# Reading the interface between a minibinder and the penicillinase repressor

Target, the penicillinase repressor from Bacillota: MNKLTKRESDIMEVLWKNERDMSANDILQASEGMSIYTIQQVLQRLLAYGFIEVASIGKNKKSLMRLYRPAVSEMLYYSSFMSSKTTSELAVNFIEESEDLEILKQLEDLIKRKEKELKGRGE

Starting design, a minibinder of 65 residues: DDASLGMLIAIVYNLVAQLLEEGGTEEDKAEFKRLIRGYARAPDRGREFLSQLIELYEKAAREMQ

Predicted starting complex, target first:
Amino acid sequence: MNKLTKRESDIMEVLWKNERDMSANDILQASEGMSIYTIQQVLQRLLAYGFIEVASIGKNKKSLMRLYRPAVSEMLYYSSFMSSKTTSELAVNFIEESEDLEILKQLEDLIKRKEKELKGRGE
Amino acid sequence: DDASLGMLIAIVYNLVAQLLEEGGTEEDKAEFKRLIRGYARAPDRGREFLSQLIELYEKAAREMQ
């Protein structure tokens, strides 16, 4: 997943923290050190990356405004930078501690399919 | 519990992302983005998201064979 700049991550943190759809002005009031112009430019980039979406069109007394929400969860964003080693260690710990047979069966099926894929590539 | 499910989701998410980068179709990549967006809207539906990721992995893996 694309690594966010400081300003981009600041806006994402506002959206993840507030748990409501927010306009550019709402984000301005919840953040520090950014002009409304900068916020709108960052929102356009986040929209293009697929990190946010327009949830709805709101009204104020003067005009229509976009309300934004996250299109990527905070957990998935930070998880996307995990190393293969970290991912493997967490998988082992999960499997050893899990008591959910349905999930373990789904994992077993996935592992078997991956093994077949890797063996097929050996040729 | 919720923490264990979150870890498993992260693991399977990374497996799907890696597979689709290796040779995923644009259709499968679009579906992946759609699933991610759905989970962002409904984080309490992690088991449904996990199942959808596993299904997408299996579909994409079959297509690449």

The site on the target is mostly helical. Met75, Leu76, Leu90, Phe94, Ile103, Leu107 and Leu110 offer hydrophobic surface, interspersed with polar residues such as Ser79, Ser80, Thr87 and Gln106. Loops contribute Met1, Ala71, Val72, Met82 and Asp100, while strands carry the charged Glu53 and Arg69.

All structures and outcomes here are computed predictions, not laboratory measurements. Each candidate is made from the best design so far and compared with it. At first that is the starting design, which the prediction cannot place on the target with confidence.

## 1. p.Arg37Met

The change p.Arg37Met, in the binder's second helix, ranks worse than the starting design. It trades a positive charge for a flexible, nonpolar side chain. Neither design has a reliable placement on the target, so contacts cannot explain the difference, and Arg37 stays.

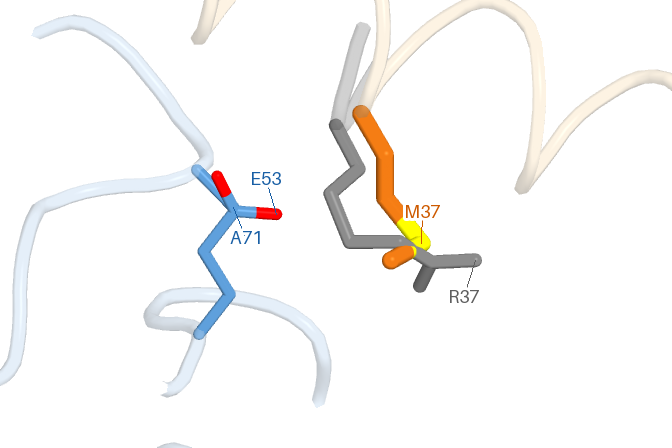
The change p.Arg37Met near target Glu53 and Ala71, with the old side chain in gray, the new one in orange and the target's residues in blue. In every panel, a dashed line is a polar contact in that particular model; the discussion ignores those that don't recur across predictions.

## 2. p.Ile9Thr and p.Ile11Arg

Made together in the first helix, p.Ile9Thr and p.Ile11Arg underperform in silico. Two hydrophobic side chains give way to a small polar one and a long charged one, which may remove useful packing surface. The placement is uncertain before and after, and neither change can be blamed separately. Both are dropped.

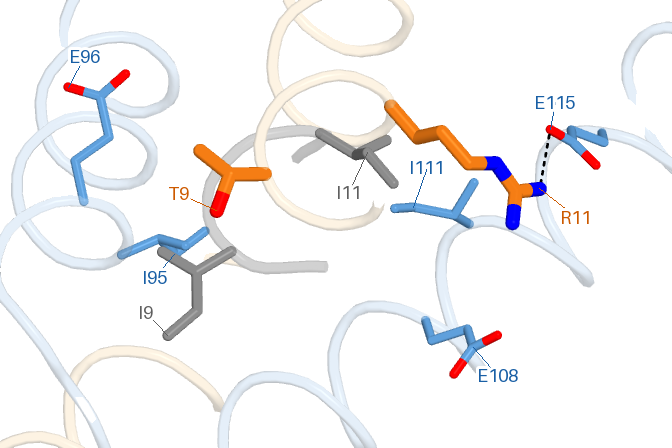
The changes p.Ile9Thr and p.Ile11Arg, with the old binder laid onto the new pose and target Ile95, Glu96, Glu108, Ile111 and Glu115 drawn.

## 3. p.Arg47Asp

With p.Arg47Asp in the third helix, the candidate ranks far better. The binder now takes a confident position on the target, although Asp47 itself makes no consistent contact there.

Direct contacts therefore do not explain the gain, but electrostatics might. The nearby stretch of the target includes the acidic Asp100 and Glu102, however, so simple attraction to that stretch is a poor explanation, and an effect within the binder is also possible. This candidate becomes the best design so far.

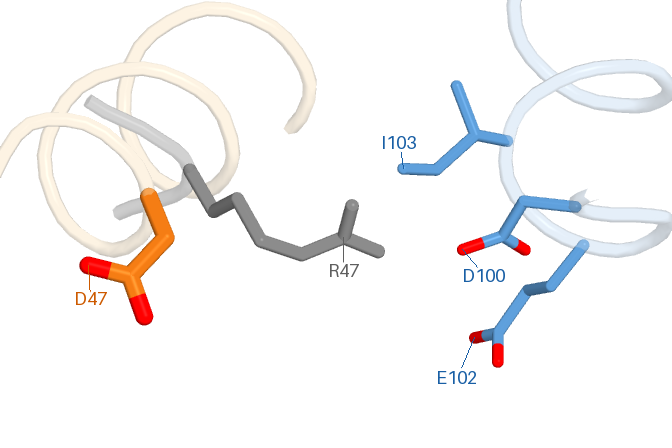
The change p.Arg47Asp, shown with target Asp100, Glu102 and Ile103.

## 4. p.Arg37Ile

Back in the second helix, p.Arg37Ile ranks worse. Binder Arg37 rests against target Ala71, whereas isoleucine only grazes Ala71 and Glu53. The shorter, branched side chain probably lacks the reach of arginine, and it has no positive charge to complement the glutamate. Arg37 is retained.

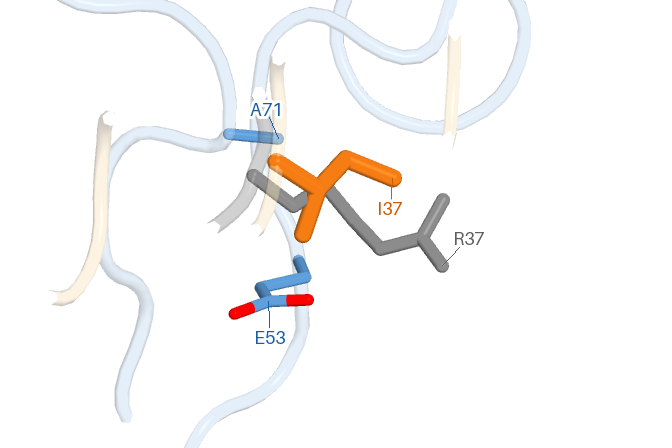
The change p.Arg37Ile beside target Glu53 and Ala71.

## 5. p.Arg37Asp

Reversing the charge at the same position, p.Arg37Asp is predicted to destabilize the complex greatly. Where arginine lay against target Ala71, the aspartate variant has no dependable placement at all. A short acidic side chain would plausibly lose that packing and repel target Glu53. The very substitution that helps at binder position 47 is rejected here, a reminder that surroundings determine what a change does.

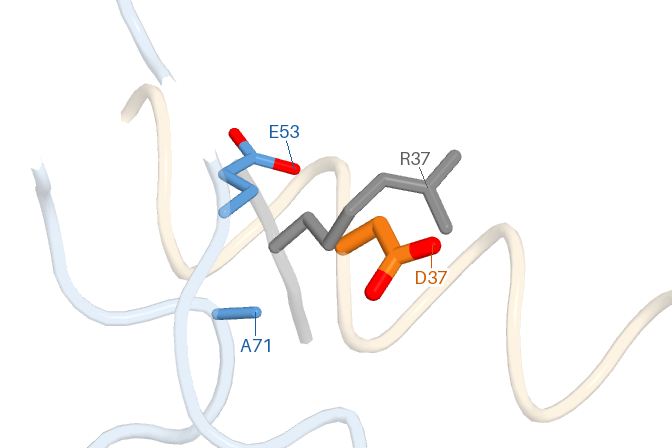
The change p.Arg37Asp, with target Glu53 and Ala71 drawn.

## 6. p.Asn14Leu

The candidate carrying p.Asn14Leu, in the first helix, ranks far worse. Binder Asn14 forms a hydrogen bond to the backbone of target Ser79 and sits against Thr87. With leucine, the prediction no longer settles on a pose. Leucine is similar in size but its side chain cannot form hydrogen bonds, which suggests that the amide helps hold this helix in register. Asn14 stays.

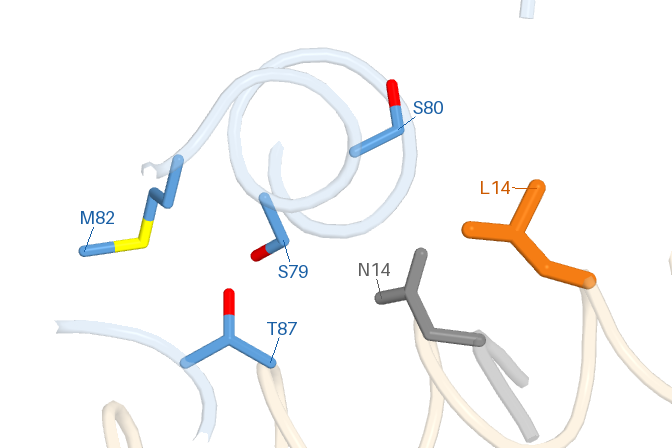
The change p.Asn14Leu among target Ser79, Ser80, Met82 and Thr87.

## 7. p.Tyr13Phe

One residue earlier, p.Tyr13Phe underperforms by a wide margin in silico. Binder Tyr13 lies against target Met1, Leu76 and Ser80, and the phenylalanine variant cannot be placed reliably. Only a hydroxyl group is removed, and no hydrogen bond to the target is seen for it, so the contacts do not account for so large an effect. The candidate is set aside.

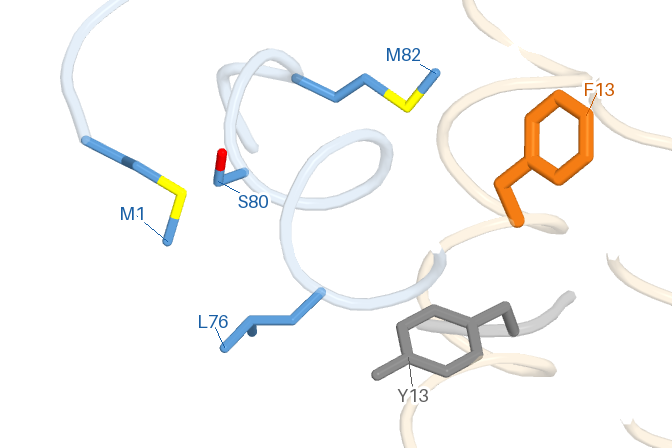
The change p.Tyr13Phe, shown with target Met1, Leu76, Ser80 and Met82.

## 8. p.Gln18Glu

Further along the first helix, p.Gln18Glu ranks far worse. Binder Gln18 makes only light contact with target Ser84 and Thr87, yet confidence in the pose disappears with glutamate. The shape is nearly the same, but a neutral amide that can donate hydrogen bonds becomes a charged acceptor. That group may be harder to accommodate as water leaves the interface. Gln18 is kept.

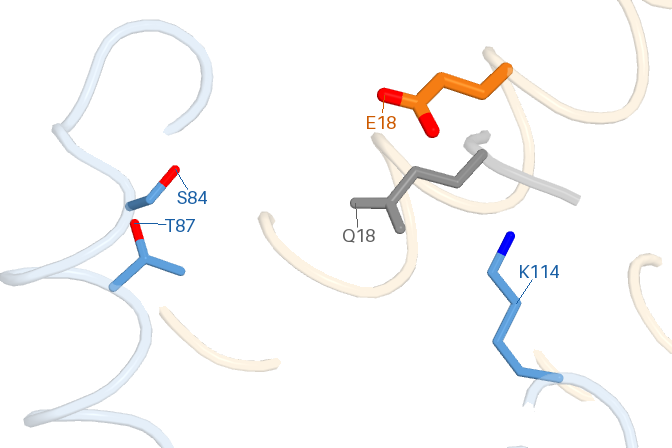
The change p.Gln18Glu, with target Ser84, Thr87 and Lys114 drawn.

## 9. p.Ser4Ala

Near the start of the first helix, p.Ser4Ala is predicted to destabilize the complex severely. Binder Ser4 just brushes target Phe94, and the alanine variant has no trustworthy placement. So faint a contact does not explain the result, though the serine hydroxyl might help organize the beginning of the helix. The change is discarded.

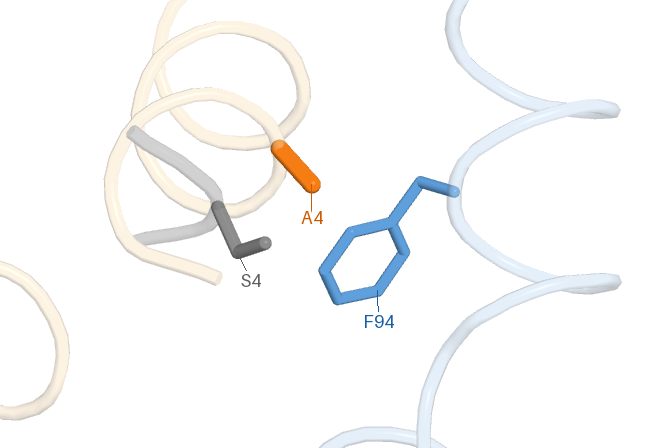
The change p.Ser4Ala near target Phe94.

## 10. p.Val12Phe

Enlarging a first-helix side chain with p.Val12Phe gives a candidate that ranks worse. Valine lightly touches target Leu107, while phenylalanine makes equally slight contact with Leu110 instead.

Elsewhere, binder Ile54 loses its packing against target Gln106. A close approach of like charges, binder Glu22 and target Glu117, also disappears, but any relief is evidently insufficient. The bulky ring may shift the helices without adding useful packing, and Val12 remains.

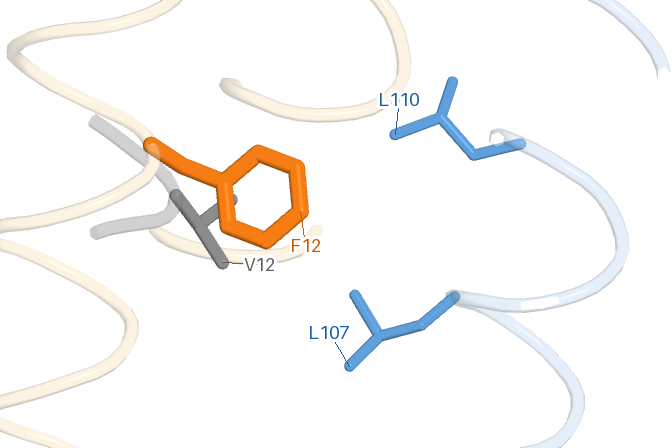
The change p.Val12Phe beside target Leu107 and Leu110.

## 11. p.Ala40Thr

In the second helix, p.Ala40Thr ranks far worse. Binder Ala40 fits against target Ala71 and Val72. Threonine keeps those contacts, adds Pro70, and forms hydrogen bonds to the backbone of Ala71 and Ser73.

The contacts alone would suggest the opposite outcome. Threonine may crowd the target's loop, and its branched side chain is less suited to a helix than alanine's. More contacts need not mean a better design, and Ala40 stays.

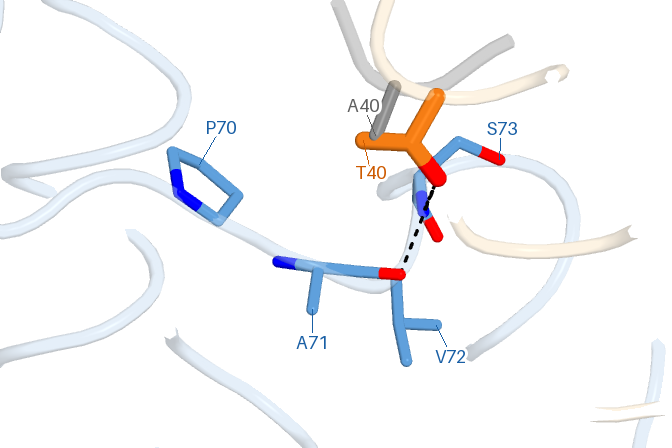
The change p.Ala40Thr alongside target Pro70, Ala71, Val72 and Ser73.

## 12. p.Arg37Leu

The second-helix change p.Arg37Leu underperforms heavily in silico. Arginine's contact with target Ala71 gives way to an uncertain placement of the whole binder. Leucine favors helices, so poor helix formation is an unlikely cause. Methionine, isoleucine, aspartate and leucine all rank below arginine here, consistent with a preference for a long, positive side chain near target Glu53. Arg37 is kept.

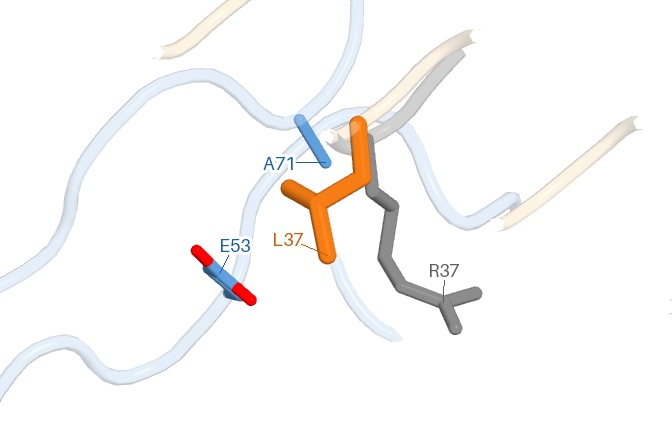
The change p.Arg37Leu, shown with target Glu53 and Ala71.

## 13. p.Gly6Asn

Adding a side chain to the first helix, p.Gly6Asn is predicted to stabilize the complex. Glycine and asparagine both only skim target Met75, so the contacts offer no clear reason. One possibility is that replacing flexible glycine steadies the helix. Asn6 joins Asp47 in the best design so far.

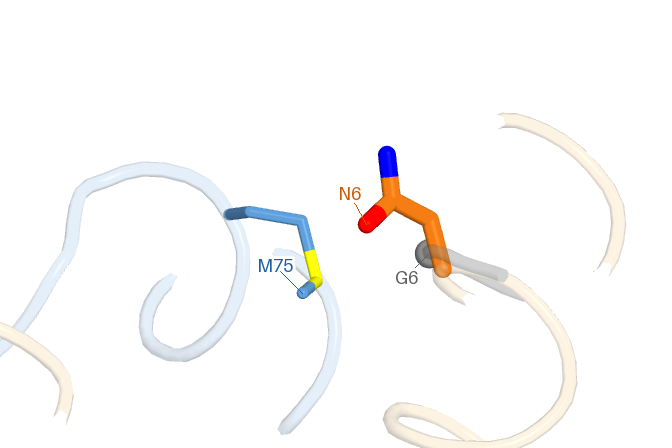
The change p.Gly6Asn next to target Met75.

## 14. p.Tyr13Phe

On the design that now carries Asn6, p.Tyr13Phe ranks far worse. Binder Tyr13 still meets target Met1, Leu76 and Ser80, and the phenylalanine variant again lacks a credible pose. Whatever Asn6 contributes, it does not make this change tolerable, and the best design so far is unaltered.

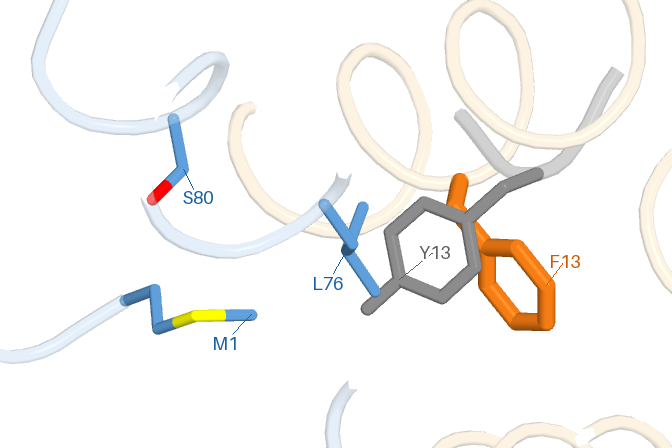
The change p.Tyr13Phe, with target Met1, Leu76 and Ser80 drawn.

## 15. p.Ala10Ile

The first-helix change p.Ala10Ile outperforms the best design so far in silico. Alanine scarcely reaches target Ser79 and Met82, whereas isoleucine packs against both and against Met75. The larger hydrophobic side chain appears to fill space between the two methionines, whose flexible side chains can adapt to its shape.

Binder Ile11 also gains packing against target Phe94, while binder Ile54 loses its packing against Gln106, suggesting a small adjustment across the interface. Ile10 is carried forward.

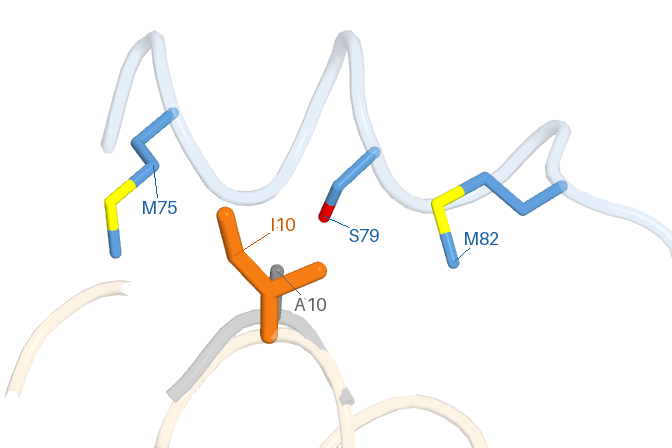
The change p.Ala10Ile among target Met75, Ser79 and Met82.

## 16. p.Tyr13Phe

With Ile10 in place, p.Tyr13Phe is predicted to destabilize the complex sharply. Tyrosine's packing against target Met1, Leu76 and Ser80 is once more replaced by an unresolved placement. The added packing one helical turn away does not compensate, so this candidate is dropped.

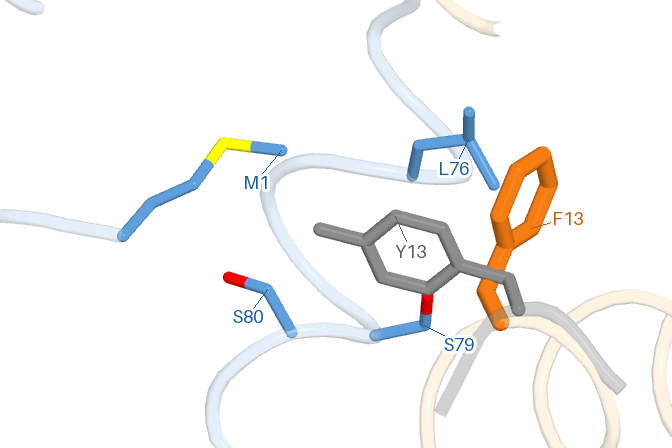
The change p.Tyr13Phe, with the variant laid onto the earlier design's pose and target Met1, Leu76, Ser79 and Ser80 drawn.

## 17. p.Leu8Ala and p.Tyr13Phe

Combining p.Leu8Ala and p.Tyr13Phe in the first helix gives a candidate that ranks better. Binder Leu8 contacts target Phe94, Ile103 and Leu107, while the smaller Ala8 keeps only Phe94. Phe13 lies against target Met1, Leu76 and Ser80, just as tyrosine does. Elsewhere, binder Leu5 gains packing against target Ile103, and binder Ile54 regains Gln106.

This candidate differs from the previous one only by p.Leu8Ala, so alanine is clearly favored when Phe13 is present. Trimming the leucine may let neighboring side chains settle against the target. Ala8 is not tested alongside Tyr13, so whether phenylalanine adds anything is unknown, but the tyrosine hydroxyl is dispensable in this setting. Both changes are kept.

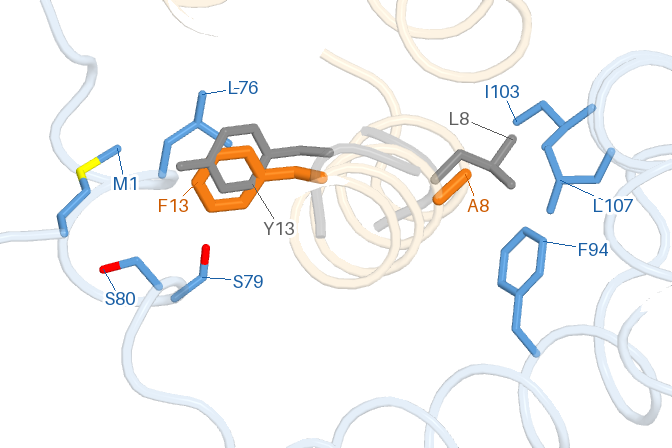
The changes p.Leu8Ala and p.Tyr13Phe, shown with target Met1, Leu76, Ser79, Ser80, Phe94, Ile103 and Leu107.

## The final design

Candidate 17 is the best overall, carrying p.Gly6Asn, p.Leu8Ala, p.Ala10Ile, p.Tyr13Phe and p.Arg47Asp. It ranks far better than the starting design, and its interface is predicted with confidence.

Final sequence: DDASLNMAIIIVFNLVAQLLEEGGTEEDKAEFKRLIRGYARAPDRGDEFLSQLIELYEKAAREMQ

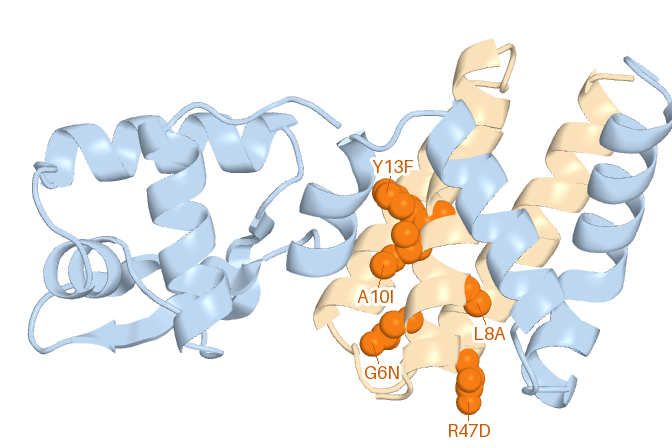
The whole final complex, with the target in pale blue, the binder in pale orange and the side chains that differ from the start as orange spheres.

## What this target wants from a binder

The predictions favor a first helix with a hydrophobic face of carefully matched sizes. Binder Ile10 fits against target Met75, Ser79 and Met82, and binder Ile11 against Leu90, Ala91 and Phe94. Binder Leu5, Met7 and Ile9 cover target Ile103, Phe94 and Met75, respectively. Valine is preferred to phenylalanine at position 12, beside target Leu107 and Leu110. Position 13 presents an aromatic ring to target Met1, Leu76 and Ser80, with phenylalanine tolerated only in the candidate that also has the small Ala8.

Further along that helix, neutral amides are favored. In the final model, binder Asn14 forms a hydrogen bond to the backbone of target Ser79, and binder Gln18 forms one to target Thr87.

On the second helix, the predictions favor a small Ala40 against target Ala71 and Val72, and a long, positive Arg37, which joins binder Arg41 in forming salt bridges with target Glu53. On the third, binder Leu50, Ile54 and Tyr57 cover target Gln106, Leu107 and Leu110, although no candidate changes them. Aspartate is preferred to arginine at binder position 47, and asparagine to glycine at position 6, for reasons the contacts leave open.

The predictions disfavor nonpolar or acidic replacements for binder Arg37, extra bulk at positions 12 and 40, loss of the amides at 14 and 18, alanine at 4, and the paired polar changes at 9 and 11. These preferences are conditional, since a change that ranks poorly alone can be accommodated once another side chain changes.